Client: A tryptophan on a helix marks one side of the site on my target, a C-type lectin domain-containing protein from oysters. The binder is a nanobody, numbered sequentially along its chain.

Target: MKHTNIFVFLLFSLSTTKAYSVRRQDPGTPHGGVQCPHLFYRGQNTCYRVVRIQATWPEALAYCEAYRAELAIIQSAEEQKFLENYIKTEAASLSSHTFWLGASDVMTEGDWRWAVTLDQVTYQNWAQGAPNNGHNLAHCLHISGGSGFLWKDGNCENKHYFVCETLL

Starting binder: QVQLQESGGGLVQPGGSLRLSCIASGRTFSIYGMGWFRQVPGKERTFVSGIRVRLGRTYYVNSVKGRFTISRDRAKNTVYLQMNSLKPEDTAVYYCAALSLADVKYYWGQGTQVTVSS

Structure prediction before any mutation:
């Protein structure tokens, strides 16, 4: 007796939702539409790249410019949190190191400005006691996971990693 | 070292226009950004507008957005500030500034007076 090849497929009777997960394009891979440049990671309105080269602050500015980007700025707590998470997840091996950002007070001590805009820094996330202008030489902004990503001033001639940023 | 020379200031009626120019000389290849600041007597200099010289990206303080336009001519090492719809509160000495990467310093022009008077 040949009898058993009627498989009643139990179709999933789950109604499909109309909600469609639209995959966003990968950051750093060019595609049609809105995308970050190669090696950049998509933020909310910008693209970020940790550059795995240790450089002085002015060298970091020049490296970012060569990538058609700028040394990163932080204008809100939301941007601060995003950048912290980006470093912790996408540059985890470097997260305890120091990273240059795009502010300095080289124009006038205590007057912190973004190199990109020349405008005064308004949102601030200074570590307690910073900026302290250590040895009258600390004129450039950095962050470190070793310091909870709080802002500190450092000697612009020190070599650190850095974060580049470009707008979409 | 960088030297900056402003020109184009003057007296103008409210609603009028002026165009400021800033010519850079010296080690101009080291200039990262240039911009305009203004100063009213008895107050600190305040930012007005900036431009990334190589990339051409521009920035403005909110009070001048839509009225002022910064631009550059890289061949002439010159930055311009087109000031339209001028108001009495725009009256100030306007200074050109440049950030040099060679020595990580700001360089300043001598300033040009803008007076908006009814």
């Amino acid at each position: 007796m040949k009898h058993t090849n009627i498989f009643v497929f139990l179709l999933f009777s789950l109604s499909t939702t109309k909600a469609y997960s639209v995959r966003r394009q990968d950051p750093g891979t060019p595609h049609g539409g809105v995308q970050c440049p190669h090696l950049f990671y998509r933020g909310q309105n910008t693209c970020y790249r940790v550059v795995r080269i240790q450089a002085t602050w002015p060298e970091a500015l020049a490296y970012c410019e060569a990538y058609r980007a700028e040394l990163a700025i932080i204008q809100s707590a939301e941007e601060q949190k995003f950048l912290e998470n980006y470093i912790k997840t996408e540059a985890a091996s470097l997260s305890s190191h120091t990273f240059w950002l795009g502010a300095s007070d080289v124009m006038t001590e205590g007057d912190w400005r973004w190199a990109v805009t020349l405008d005064q820094v308004t949102y601030q996330n200074w570590a307690q006691g910073a900026p302290n202008n250590g040895h009258n030489l600390a004129h450039c902004l950095h962050i470190s996971g070793g310091s909870g990503f709080l802002w500190k001033d450092g000697n612009c001639e020190n070599k650190h990693y850095f974060v580049c940023e470009t707008l979409l | 070292q960088v030297q900056l020379q402003e020109s184009g200031g003057g007296l103008v009626q409210p609603g009028g226009s002026l165009r400021l120019s800033c010519i850079a000389s010296g080690r101009t290849f080291s200039i990262y950004g240039m911009g305009w600041f203004r100063q009213v007597p008895g107050k600190e200099r305040t930012f007005v507008s900036g431009i990334r010289v190589r990339l051409g990206r521009t920035y403005y303080v909110n009070s001048v957005k839509g009225r002022f336009t910064i631009s550059r001519d890289r061949a002439k090492n010159t930055v311009y500030l087109q000031m339209n719809s001028l108001k009495p509160e725009d009256t100030a000495v306007y200074y050109c500034a440049a950030l040099s990467l060679a020595d990580v310093k700001y360089y300043w022009g001598q300033g040009t007076q803008v007076t908006v008077s009814s």

Consultant: That is the target's Trp57, in a site that includes helical Pro58, Leu61 and Glu65 and loop residues Glu70, Val106, Met107 and Ala115 through Asp119. All structures and binding effects here are model predictions, with no assay behind them.

Client: Binder Tyr59 in CDR2 rests on target Val116 and Thr117, while Ser100 in CDR3 has no steady contact. What happens to affinity with p.Tyr59Phe/p.Ser100Asp?

Consultant: Predicted affinity rises, making this the running best. The pose shifts, Phe59 keeps both partners, and Asp100 makes no lasting contact. The hydroxyl seems dispensable, but neither substitution can be credited alone.

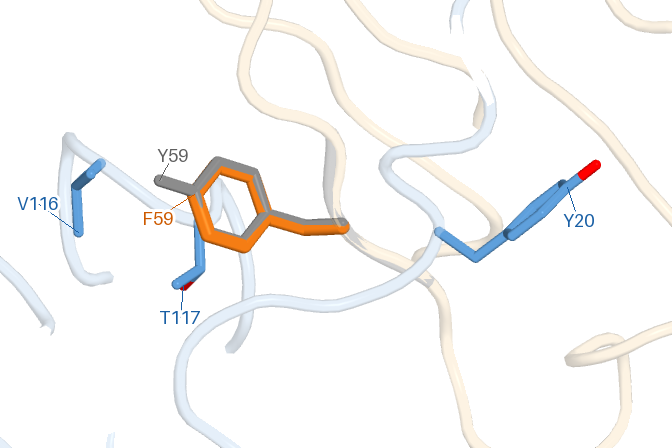
The p.Tyr59Phe site by target Val116 and Thr117, with the old binder overlaid on the new pose: old side chain gray, new orange, target residues blue. Only one of the repeated predictions is pictured each time, with dashes for its possible hydrogen bonds; some don't hold up in repeat predictions, and the text doesn't count them.

Client: Binder Tyr106 in CDR3 lies against target Val106, Met107 and Leu118. Does p.Tyr106Asn tighten or loosen the complex?

Consultant: It loosens the modelled complex greatly, and no reliable pose emerges. A small polar amide probably cannot cover three hydrophobic side chains as the ring does.

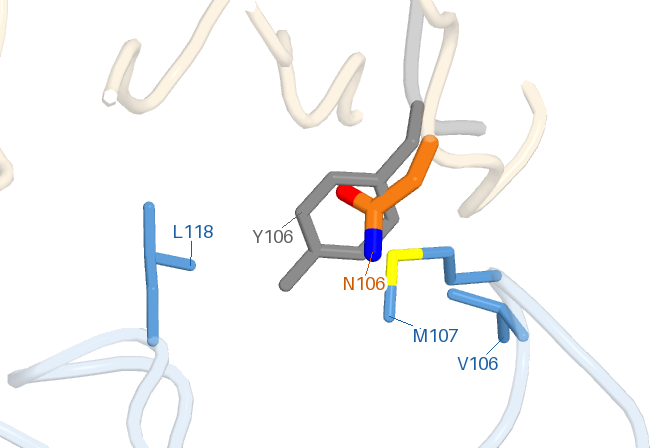
The p.Tyr106Asn substitution with target Val106, Met107 and Leu118.

Client: Binder Arg52 in CDR2 forms salt bridges with target Glu65 and Glu70 and touches Val116. How would you classify binding with p.Arg52His?

Consultant: Sharply decreased, by prediction. In a shifted pose, His52 only touches Glu65, and binder Leu55 loses that residue. Shorter and mostly neutral, histidine apparently cannot bridge the two carboxylates.

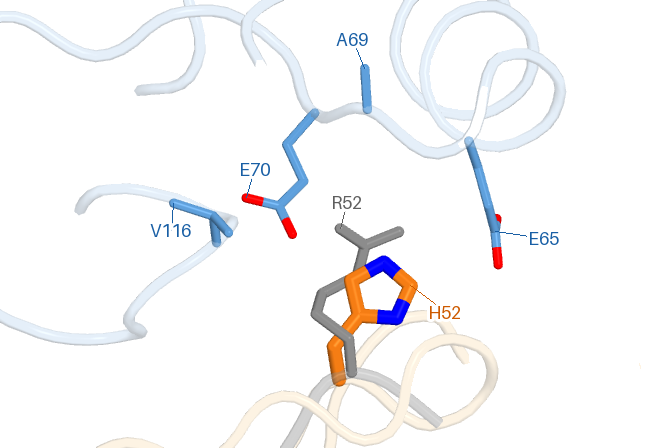
The p.Arg52His substitution with target Glu65, Glu70 and Val116.

Client: Binder Leu55, also in CDR2, meets target Glu65 and Arg68. Is p.Leu55Tyr expected to enhance or reduce affinity?

Consultant: It is expected to reduce it. Tyr55 keeps both partners, but the binder moves and its Phe47 leaves target Thr117. The bulkier ring may force that move without adding anything useful.

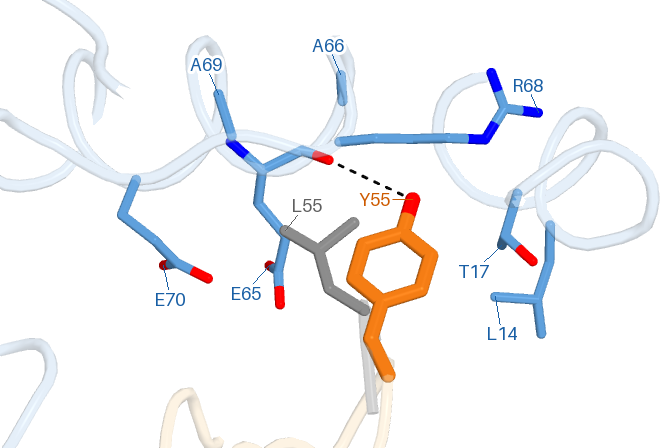
The p.Leu55Tyr substitution with target Glu65 and Arg68.

Client: Binder Leu101 in CDR3 sits on target Pro58 and Leu61. What does p.Leu101Val do to affinity?

Consultant: Predicted affinity falls. The pose changes and Val101 retains only Leu61, so valine looks too short to span both helix residues.

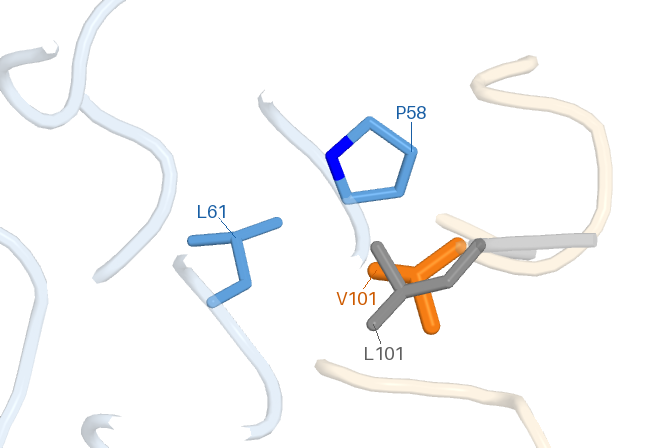
The p.Leu101Val substitution with target Pro58 and Leu61.

Client: Binder Phe59 covers target Val116 and Thr117. Is the complex tighter or looser with p.Phe59Val?

Consultant: Looser, in the model. Val59 reaches only Thr117, and although binder Arg57 picks up Val116 as the pose adjusts, that seems a poor replacement for the ring.

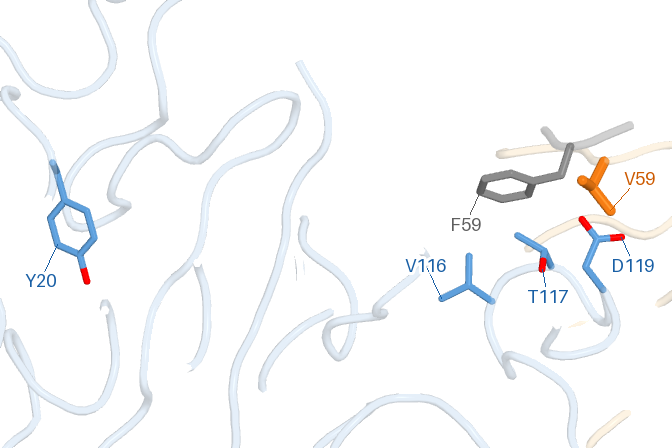
The p.Phe59Val substitution with target Val116, Thr117 and Asp119.

Client: Returning to binder Leu101, on target Pro58 and Leu61, is binding increased, decreased or unchanged with p.Leu101Thr?

Consultant: Predicted binding is decreased. Thr101 merely grazes both, while binder Leu99 gains target Ala115 in a shifted pose. Threonine shares valine's short reach and adds polarity, which probably suits this nonpolar patch poorly.

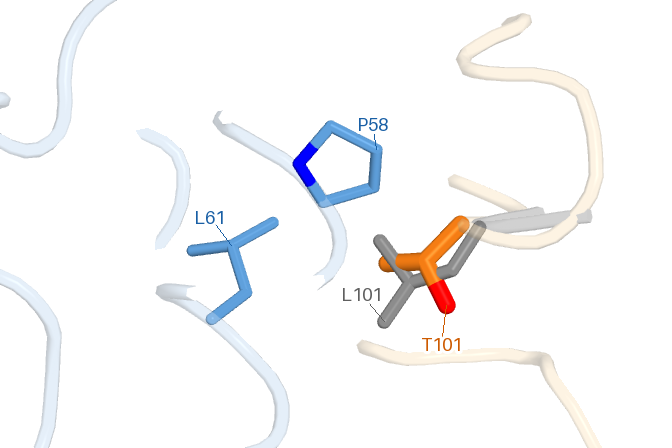
The p.Leu101Thr substitution with target Pro58 and Leu61.

Client: Should p.Tyr106Phe, at the binder ring lying on target Val106, Met107 and Leu118, enhance or reduce affinity?

Consultant: The expectation is a reduction. Phe106 keeps all three partners, though the pose shifts and binder Phe47 loses target Thr117. The ring seems to matter most, given the larger loss with asparagine, but the contacts do not reveal why the hydroxyl helps.

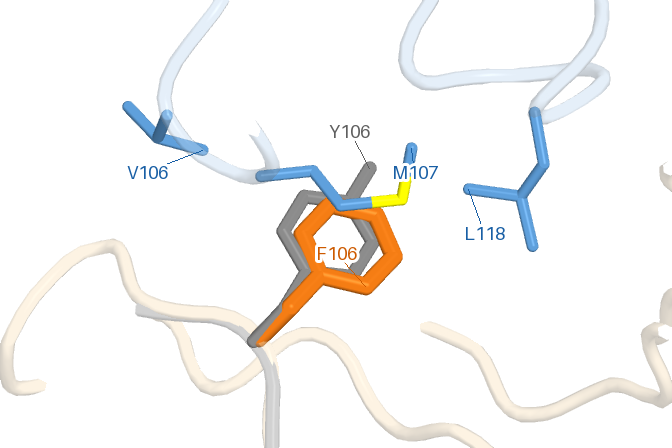
The p.Tyr106Phe substitution with target Val106, Met107 and Leu118, the old binder overlaid on the new pose.

Client: Binder Val104 in CDR3 nestles against target Trp57, Pro58 and Val106. How does affinity respond to p.Val104Ala?

Consultant: Predicted affinity falls steeply, and the mutant has no dependable pose. Removing two methyl groups presumably leaves this hydrophobic corner underfilled.

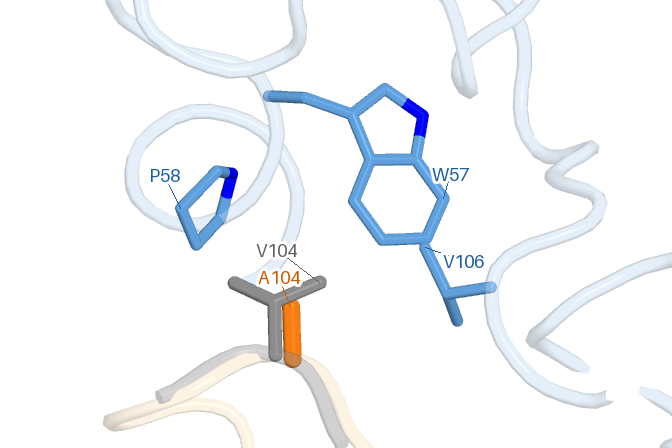
The p.Val104Ala mutant overlaid on the earlier design's pose, with target Trp57, Pro58 and Val106.

Client: Does p.Phe59Leu, replacing the binder ring over target Val116 and Thr117, tighten or loosen things?

Consultant: The modelled complex loosens greatly. Leu59 holds only Thr117. As the pose shifts, binder Tyr32 loses target Ala115, and binder Phe47 loses Thr117 and Asp119. Both aliphatic replacements miss Val116, suggesting that a flat ring fits better than hydrophobic bulk alone.

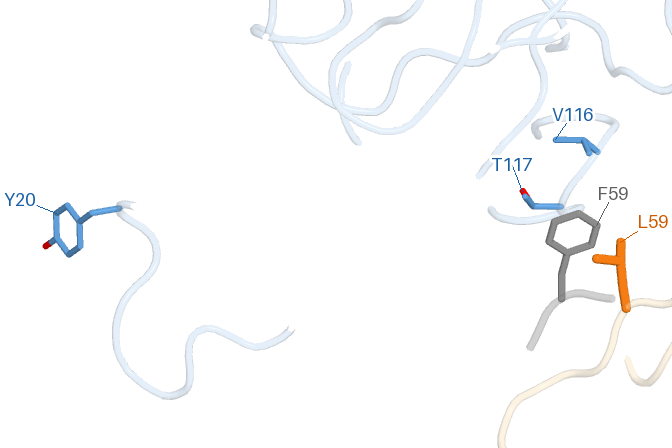
The p.Phe59Leu substitution with target Val116 and Thr117.

Client: Binder Arg54 in CDR2 touches target Phe7 and forms a salt bridge with Glu65. How do you classify p.Arg54His?

Consultant: Binding is computed to decrease. The pose moves, and His54 still touches Glu65 but loses the salt bridge and Phe7. Length and positive charge again seem useful beside this acid.

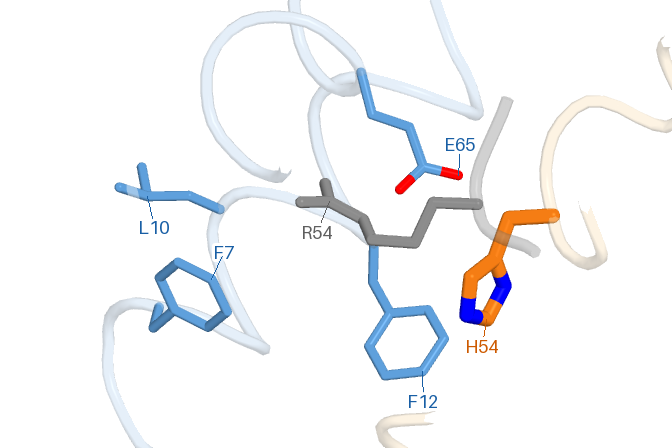
The p.Arg54His substitution with target Phe7 and Glu65.

Client: Binder Gly33 in CDR1 has no steady target contact. Is p.Gly33Ile expected to be enhancing or reducing?

Consultant: Expected to be enhancing, and it joins the running best. Ile33 reaches target Leu118, plausibly filling space that glycine leaves empty. In the shifted pose, binder Tyr32 gains target Glu65, while binder Phe47 gives up Thr117 and Asp119. Those Phe47 contacts therefore appear expendable and may not explain the earlier losses.

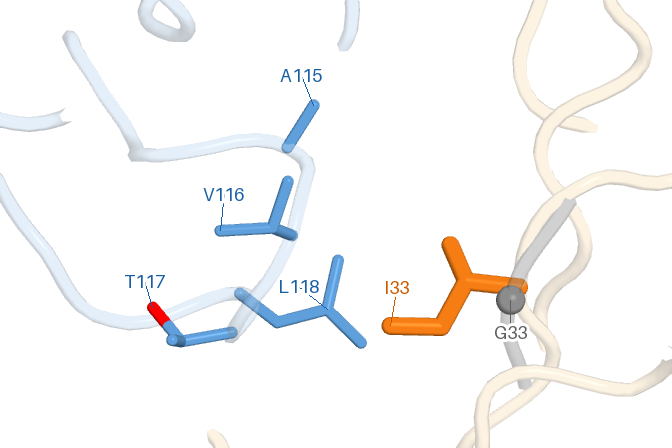
The p.Gly33Ile substitution with target Ala115 through Leu118.

Client: Its CDR1 neighbor Met34 also lacks a steady contact. What happens to affinity with p.Met34Val?

Consultant: Predicted affinity rises, so this mutant becomes the running best. Val34 only brushes target Leu118, too little to explain the gain. This position usually faces the nanobody core, so the effect may be indirect.

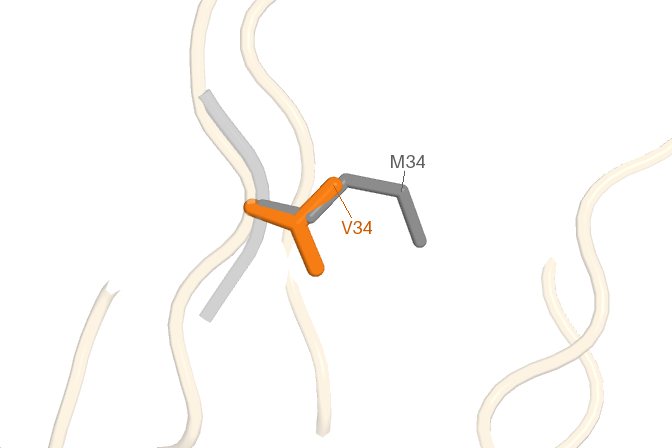
The p.Met34Val substitution, with the old binder overlaid on the new pose and no target residue near enough to draw.

Client: Binder Leu101 still rests on target Pro58 and Leu61. Does p.Leu101Tyr tighten or loosen the complex?

Consultant: It loosens it greatly in the model. Tyr101 keeps Pro58 but trades Leu61 for Ala62. Binder Leu99 and Val104 gain target Trp57 and Cys156 respectively, while binder Ile33 loses Thr117 and Arg52 loses Val116. With smaller residues also faring worse, leucine appears to match the available space.

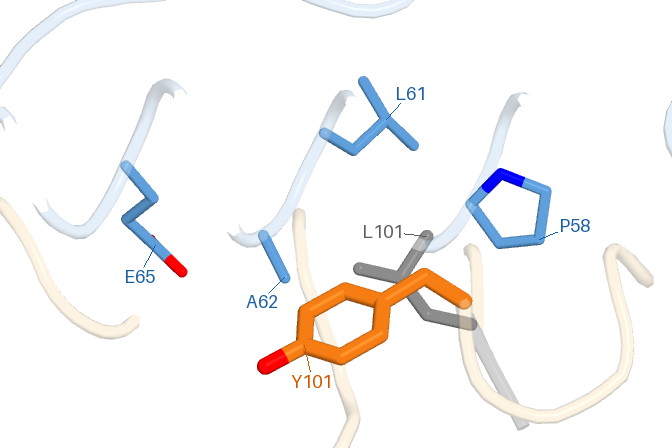
The p.Leu101Tyr substitution with target Pro58, Leu61, Ala62 and Glu65.

Client: Binder Ile33 now contacts target Thr117 and Leu118. Is binding increased, decreased or unchanged with p.Ile33Leu?

Consultant: Decreased, the model predicts. Leu33 keeps only Leu118, the pose shifts, and binder Arg52 loses target Val116. The two are isomers, so isoleucine's branch near the backbone probably supplies the better shape.

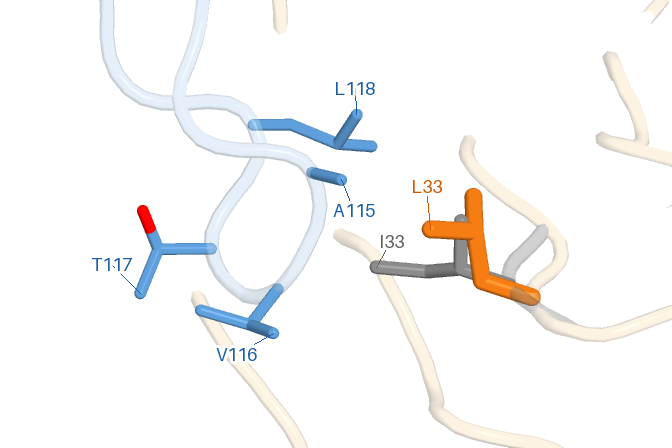
The p.Ile33Leu substitution with target Ala115 through Leu118.

Client: And is p.Ile33Lys, at that same contact with target Thr117 and Leu118, expected to enhance or reduce affinity?

Consultant: It is expected to reduce it severely. Lys33 hydrogen-bonds to the backbone of target Ala115 and touches Ala115 and Leu118, but loses Thr117. The pose shifts, binder Tyr32 loses Glu65, and binder Tyr32 and Arg52 both lose Val116. One hydrogen bond probably cannot repay the disturbed packing and a charge in nonpolar surroundings.

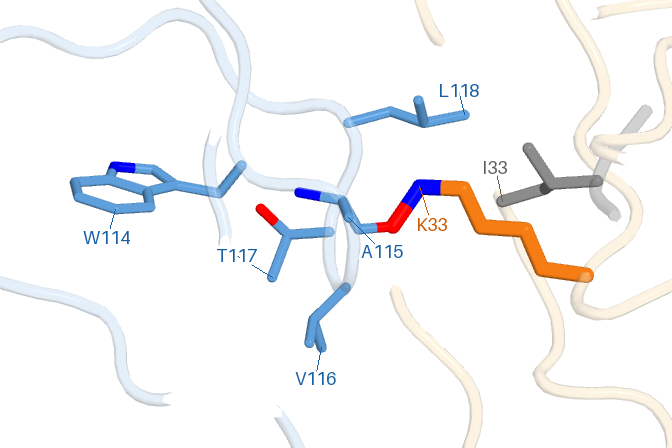
The p.Ile33Lys substitution with target Trp114 through Leu118.

Client: Which design comes out best overall?

Consultant: The one carrying p.Gly33Ile/p.Met34Val/p.Tyr59Phe/p.Ser100Asp. It is predicted to bind far better than the start, with a confidently modelled interface.

Final binder: QVQLQESGGGLVQPGGSLRLSCIASGRTFSIYIVGWFRQVPGKERTFVSGIRVRLGRTFYVNSVKGRFTISRDRAKNTVYLQMNSLKPEDTAVYYCAALDLADVKYYWGQGTQVTVSS

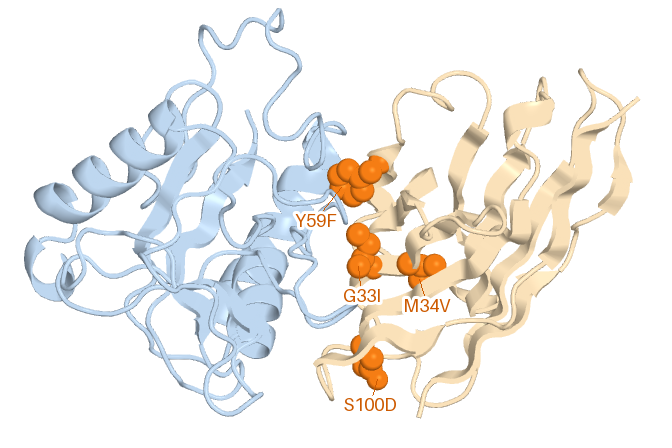
The whole final complex, target pale blue and binder pale orange, with side chains that differ from the start as orange spheres.

Client: So what does this target want from a binder?

Consultant: The predictions favor closely fitted hydrophobic side chains, with positive charge beside the acids. On the binder, that means Leu101 and Val104 against the target's Trp57, Pro58 and Leu61, and Tyr106 over target Val106, Met107 and Leu118. The target's Val116 to Leu118 loop suits an aromatic ring at binder position 59 and isoleucine at 33, with Val34 perhaps helping indirectly. Target Glu65 and Glu70 favor the binder's arginines, especially Arg52. Binder Tyr32, Phe37, Phe47, Arg57 and Trp108 also make contact, though no mutant tests them.

The predictions argue against shrinking the hydrophobic contacts, putting tyrosine at binder position 55 or 101, replacing Arg52 or Arg54 with histidine, and placing lysine at 33. Even close substitutes, such as leucine at 33 or phenylalanine at 106, are predicted to cost affinity.